User: The target is cytidine deaminase from Methanospirillum lacunae.

Target sequence: MPDQVSIEAQNNSYCPYSHFKVGAALLTANGAVFTGANVENVIYGSSVTAAEVAVYKAVSEGEQTFSAIAVMSSGGDFAYPCGSDRQKISEFGLDTRVVVSNGSEMKVTTIRDLLPNSFGPTDLA

Starting minibinder: SEKEEYEKRIQKIEMAILLGLIKVLGLEEKVEEKEAKGDDDKDEIKELKKEIKETEKKIKDLMKLLQKLKKEYDKLFGDYDDYNQ

Modelled complex:
């Protein structure tokens, strides 16, 4: 069980510009959990989301089949995966479930529902 | 400091909620897989569903505690950053 990685996800956010802390946990089909926290950049297009970090960790460890991803903001607005993140997660399957929480509420959906007109790698086969 | 101790506790609770959420989704997937395969082990499915309900209750309790701690934080240390950044 990879407890050490998951314990540190939100403590390691770098968000000096927005002060909006986001943590993510990705569950793979093999039962492994990979966590991530957002890393902002002064040039907003260079920022990396918590979900991206979790996905990149999983893929770099050889895990390419995802069951679910949870994303939690430190309050206020929900931190739904952005369009780019939806596309990156969809590369590994549209049925990945998504839960978002702001600490008081939660909402559950899937990548398929967030990206209804997607064109994925299986469409090219 | 006292401010930092509150922040650490809040962050720990937020992590516990996040891990609880992903646990619920994992357990739900196991239930769906067993039901879709026609698995006749009804006792195992019942135990998984019980664990889901218990975990959901823990998540709700943690969310209530989190909101209470955030209110206390704001009262002690100001309206930070939600408005003034």
């Amino acid at each position: 069980m990879p407890d050490q990685v998951s314990i540190e996800a939100q403590n390691n956010s770098y968000c000096p510009y927005s002060h909006f802390k986001v943590g993510a946990a990705l569950l793979t089909a093999n039962g492994a959990v990979f966590t991530g926290a957002n890393v902002e950049n002064v040039i907003y297009g260079s920022s990396v989301t918590a979900a991206e970090v979790a996905v990149y960790k999983a893929v770099s460890e050889g895990e390419q089949t995802f069951s679910a991803i949870a994303v939690m903001s430190s309050g206020g607005d929900f931190a739904y995966p952005c369009g780019s993140d939806r596309q990156k997660i969809s590369e590994f399957g549209l049925d990945t479930r998504v839960v978002v929480s702001n600490g008081s509420e939660m909402k559950v959906t899937t990548i398929r529902d967030l990206l209804p007109n997607s064109f994925g790698p299986t469409d090219l086969a | 400091s006292e401010k930092e101790e509150y922040e650490k506790r809040i962050q720990k609770i937020e992590m516990a909620i996040l891990l609880g959420l992903i646990k619920v989704l994992g357990l739900e997937e196991k239930v769906e897989e067993k039901e879709a395969k026609g698995d006749d082990d009804k006792d195992e499915i019942k135990e998984l569903k019980k664990e889901i309900k218990e975990t959901e209750k823990k998540i709700k309790d943690l969310m209530k505690l989190l909101q209470k701690l955030k209110k206390e934080y704001d009262k002690l240390f100001g309206d930070y950053d939600d408005y003034n950044q």

Expert: All structures and binding outcomes discussed here are computed predictions, not measurements.

User: What does L21→W + L66→M + Q67→H do to the binder in the first trial?

Expert: Computed binding is about the same, so the starting design remains the parent, the design that mutations build on. W21 rests against target V99 and M106 as leucine did, and M66 still meets target G103. Binder positions 67 and 70 lose hydrogen bonds to the target backbone, perhaps offset by new packing elsewhere.

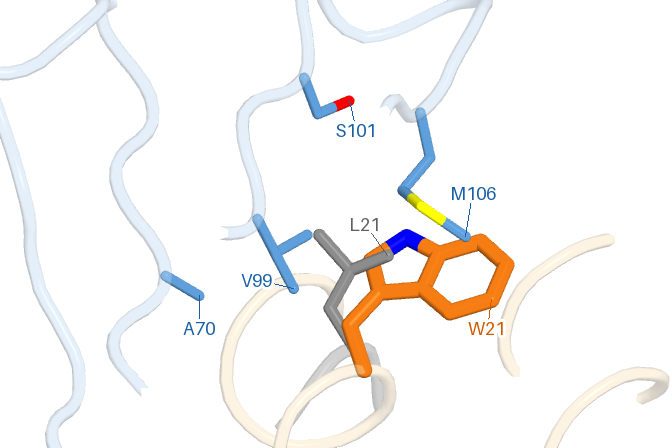
L21→W near target V99 and M106, with the old side chain gray, the new one orange and target residues blue. These views use one predicted model apiece and draw its polar contacts as dashes; a bond that most other predictions lack is treated as absent in the text.

User: What about L25→E + G26→I + E29→Q?

Expert: This is predicted to bind far worse. In the parent, L25 covers target A68, R97 and V99, G26 grazes target L27, and E29 bonds with target S67 and R97. The variant cannot be placed reliably. Burying a charge at 25 is a plausible cause, though no mutation is isolated.

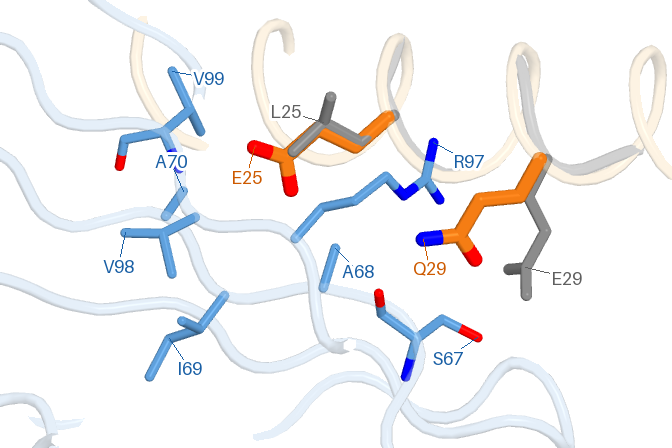
L25→E + E29→Q overlaid on the parent's pose, near target S67, A68, R97 and V99.

User: And E14→H + E28→F + Q67→Y?

Expert: Computed binding goes down. H14 keeps the contact with target M72, and F28, like the glutamate, only brushes target R97. Y67 loses hold of target G103 and S104, and the binder shifts. Histidine also gave up the G103 hydrogen bond, so that loss alone may not explain the drop.

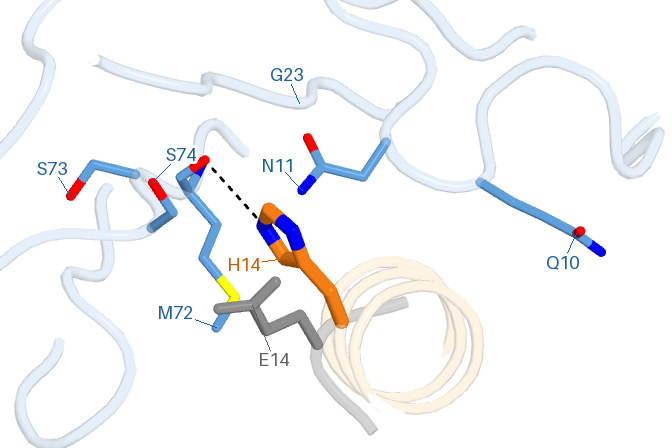
E14→H beside target Q10, N11 and M72.

User: How does I17→V + L25→K + Q67→H fare?

Expert: The predicted effect is strongly negative, with no dependable pose. The mutations shorten a side chain lying on target M72, remove the glutamine bonded to target G103, and again put a charge at 25. The patch around target A68 and V99 probably suits neither charge.

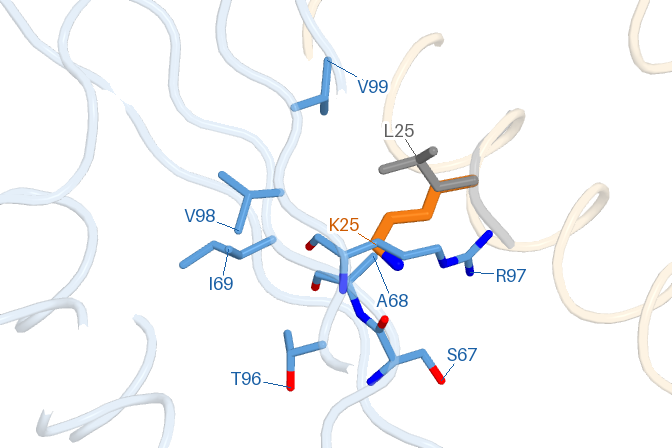
L25→K overlaid on the parent's pose, near target A68, R97 and V99.

User: What does E29→I do alone?

Expert: It is predicted to bind far better and becomes the parent. Glutamate's hydrogen bond to target S67 and salt bridge with R97 give way to isoleucine packing against S67. Those polar bonds may not have repaid the cost of stripping water from a carboxylate, whereas isoleucine extends the helix's nonpolar face.

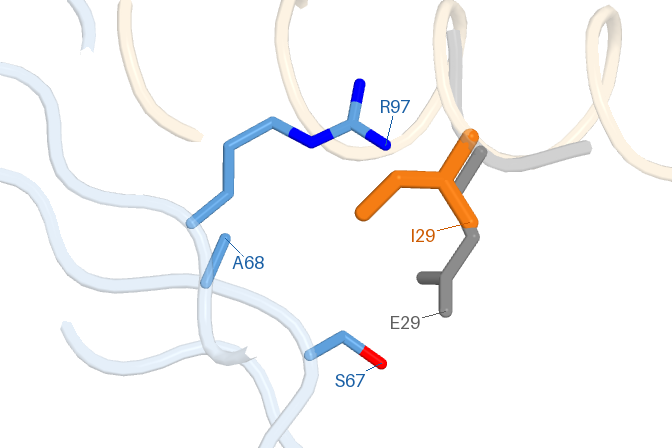
E29→I beside target S67, A68 and R97.

User: And N84→I?

Expert: It is predicted to be tolerated, without benefit, and is not kept. Neither residue at this binder loop position touches the target consistently.

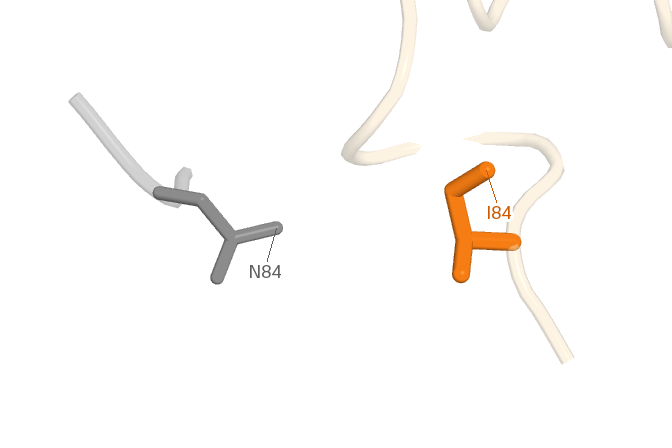
N84→I with the old binder overlaid on the new pose and no target residue close enough to draw.

User: What happens with L18→E + E32→H + K70→S?

Expert: Computed binding falls steeply, and no reliable pose emerges. The parent's L18 lies over target G23, A24, A25 and A70, small strand residues that probably offer a buried glutamate little compensation. Replacing E32, which pairs with target R97, and K70, which bonds to the target S74 backbone, may also contribute.

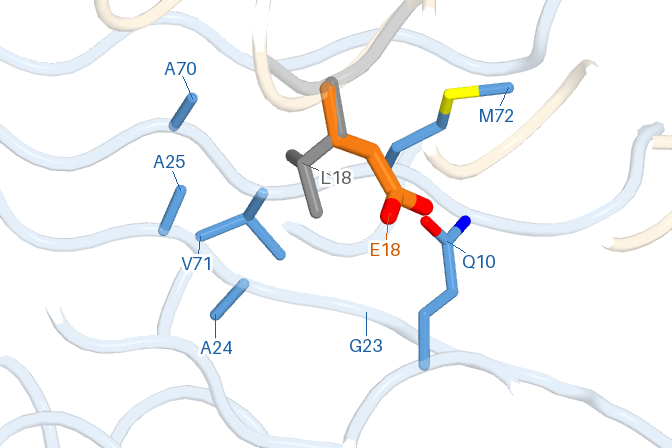
L18→E overlaid on the parent's pose, near target G23, A24, A25 and A70.

User: What about L19→Y?

Expert: Predicted binding hardly changes, and the parent stays. Leucine only skims target V33 and T35, while tyrosine settles against A9 and T35. Added contact here does not translate into a gain.

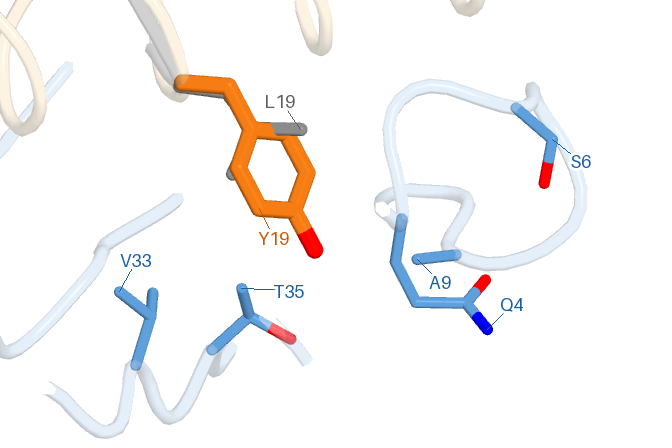
L19→Y near target A9, V33 and T35.

User: And E32→M?

Expert: This mutation is predicted to be damaging. Glutamate forms a salt bridge with target R97, which methionine scarcely reaches. Binder E28 pairs with the arginine instead, apparently without making up the loss. Unlike position 29, position 32 seems to benefit from its charge.

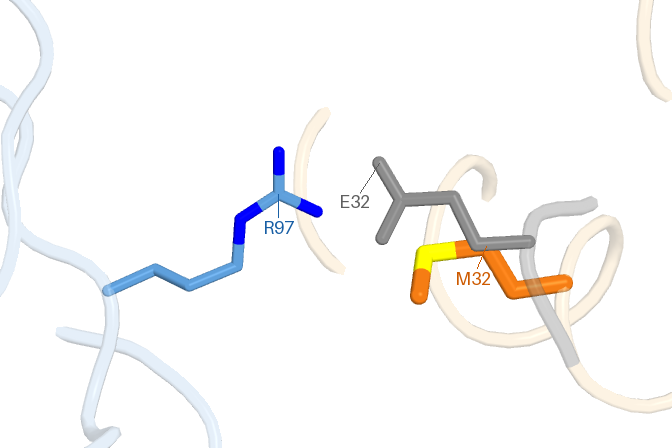
E32→M beside target R97.

User: How does Q11→D + L18→M + I22→V turn out?

Expert: Computed binding goes up, and all three mutations enter the parent. Where glutamine made only glancing contact, D11 packs against target Q10 and N11, makes a backbone-to-backbone hydrogen bond with N11, and forms a salt bridge with K21. M18 stays over target G23, A24 and A70, trading A25 for N11 and M72. V22 keeps isoleucine's partners, target A25, L27, A68, I69 and A70.

Binder E14 also gains a hydrogen bond to target N11, while binder L25 and L66 lose some packing. A firmer grip on the target's N11 loop may explain the gain, but the credit cannot be divided.

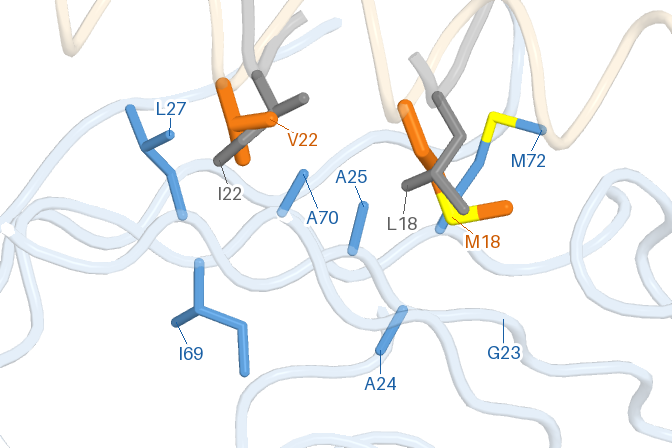
L18→M + I22→V against target G23, A25, L27, A70 and M72.

User: What does N84→I do in this parent?

Expert: The predicted effect is neutral, so asparagine stays. Isoleucine now leans on target H19 and K21, where asparagine has no lasting contact, yet this brings no evident benefit.

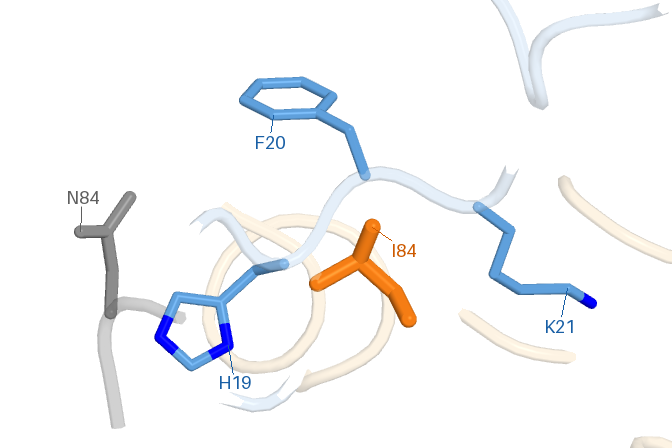
N84→I near target H19, F20 and K21, with the old binder overlaid on the new pose.

User: And D11→G + M63→K + K70→R?

Expert: The variant is predicted to bind worse. G11 gives up the bonds to target N11 and K21, and binder E14 loses its own salt bridge to that lysine. K63 only grazes target G103 and S104, where methionine packed. R70 bonds to the target backbone at S73 and N102 instead of S74. The losses seem to outweigh these new bonds, and glycine may also loosen the helix.

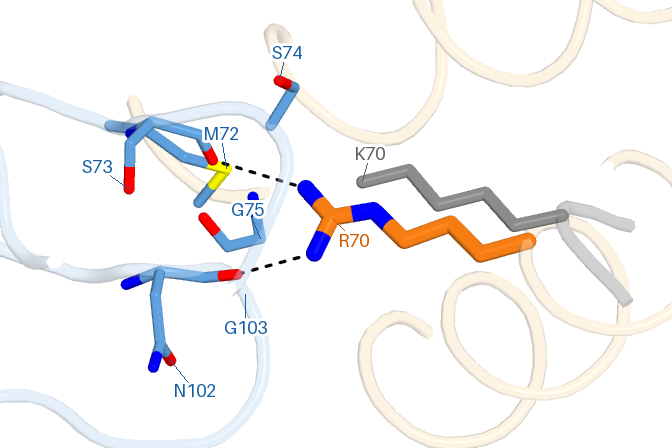
K70→R near target S73, S74 and N102.

User: What about D11→Y by itself?

Expert: Computed binding drops. Tyrosine still touches target Q10 but loses the N11 hydrogen bond and K21 salt bridge, and binder E14 loses its bonds to both residues too. This single mutation suggests that the small, acidic aspartate supports a wider polar network.

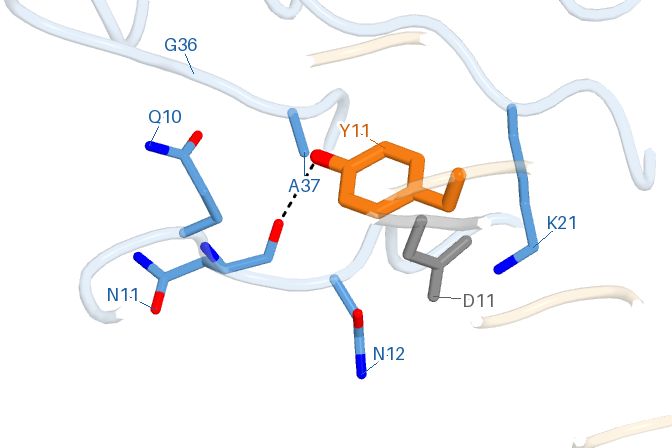
D11→Y beside target Q10, N11 and K21.

User: What comes of E14→S + V22→Y + D82→L?

Expert: It is predicted to be severely damaging, and the binder has no trustworthy placement. Tyrosine may be too bulky for valine's seat around target A25, L27 and A70, which also accepts isoleucine. Serine probably cannot replace E14's contacts with target N11, K21 and M72. Binder D82 hardly meets target H19, making it a less likely cause.

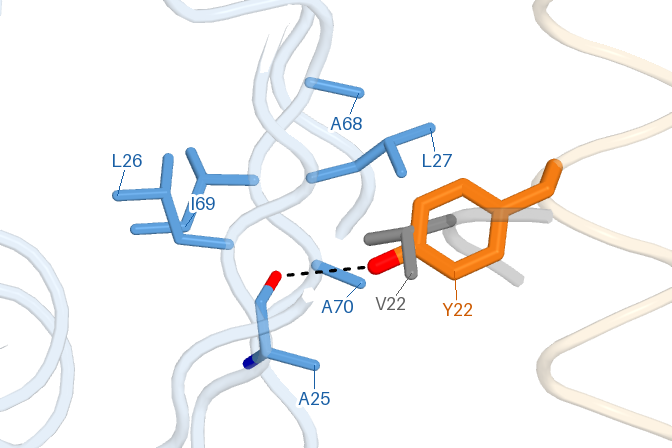
V22→Y near target A25, L27, A68 and A70.

User: And D40→G + E47→A + N84→I?

Expert: Computed binding holds roughly level, and the parent is retained. None of these positions engages the target steadily before or after, which fits the result.

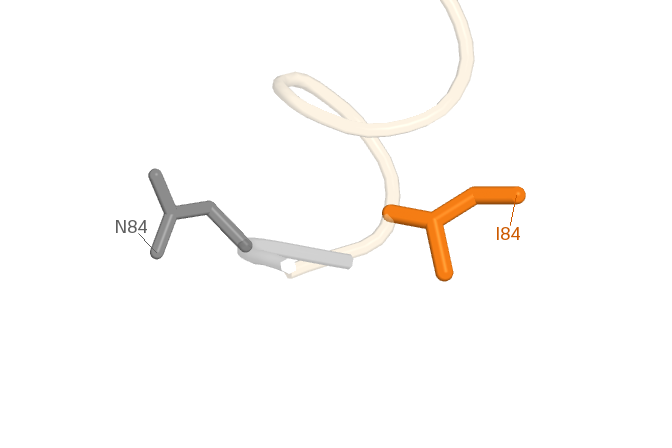
N84→I with the old binder overlaid on the new pose and no target residue within drawing range.

User: How about K8→R + L25→S + E32→K?

Expert: This is predicted to bind much worse. The binder adopts a different pose: S25 sits by target Q10 and M72, whereas leucine covered A68, V99 and V108. Position 32 loses its salt bridge to target R97, and position 8 its faint touch on target Q10. Losing a nonpolar anchor while setting lysine against arginine plausibly dislodges the helix.

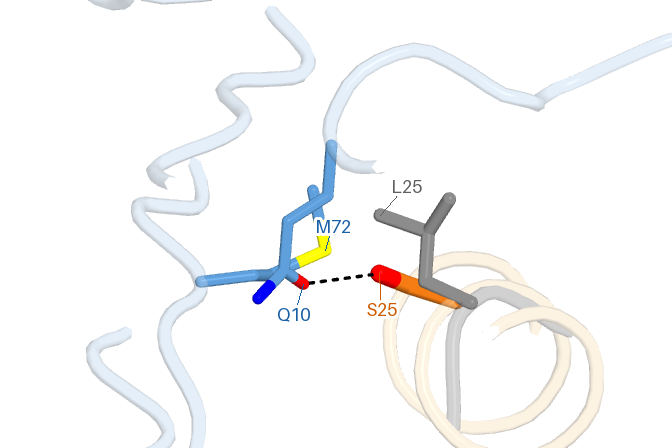
L25→S near target Q10 and M72, with the old binder overlaid on the new pose.

User: What does I17→W + M18→Q + L66→S do?

Expert: The predicted effect is large and negative, leaving no credible pose. In the parent, I17 and M18 both press on target M72, while L66 only brushes it. Glutamine may be too polar for the surface at target G23, A24 and A70, and tryptophan may crowd M72, but this trial cannot separate them.

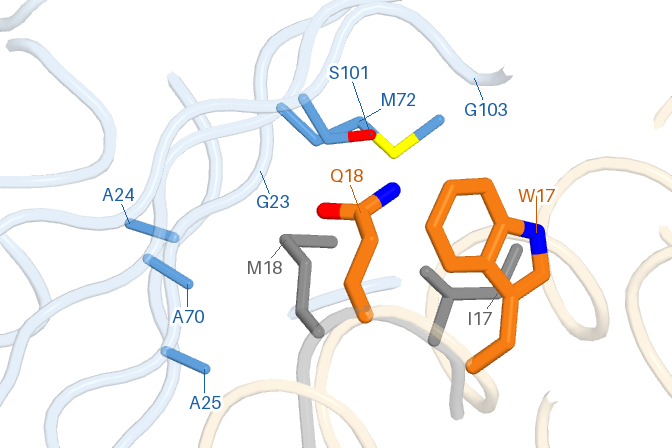
M18→Q + I17→W near target G23, A24, A70 and M72.

User: Which design is best overall?

Expert: The one carrying Q11→D + L18→M + I22→V + E29→I. It is predicted to bind far better than the start, with a confidently modelled interface.

Its sequence: SEKEEYEKRIDKIEMAIMLGLVKVLGLEIKVEEKEAKGDDDKDEIKELKKEIKETEKKIKDLMKLLQKLKKEYDKLFGDYDDYNQ

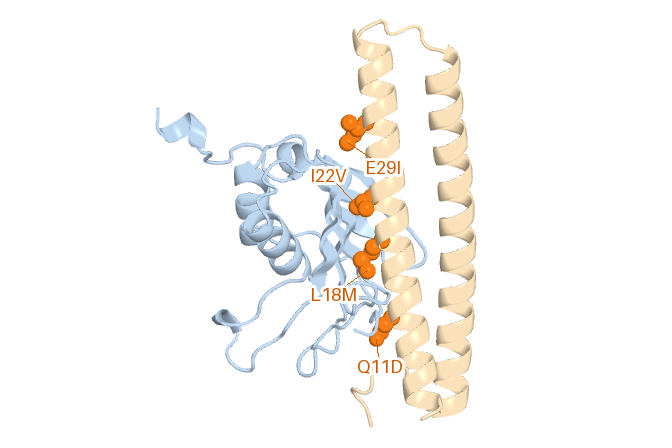
The whole final complex, with the target pale blue, the binder pale orange and side chains that differ from the start as orange spheres.

User: What does this target want from a binder?

Expert: The predictions favor a helix that lays a nonpolar stripe across the target's strands, using binder I17, M18, L21, V22, L25 and I29. Methionine or leucine suits 18, valine or isoleucine suits 22, and isoleucine at 29 gives the clearest single gain.

Acidic binder residues flank the stripe, with D11 and E14 facing target N11 and K21, and E32 facing target R97. From the second helix, M63, Q67 and K70 add contacts with target loop residues G103, S104 and S74.

The predictions disfavor tyrosine at 11 and methionine at 32. They also argue against charged or polar residues at 18 and 25 and a large aromatic at 22, though that evidence comes from combined mutations. Extra packing from 19 or 84 brings no clear predicted gain.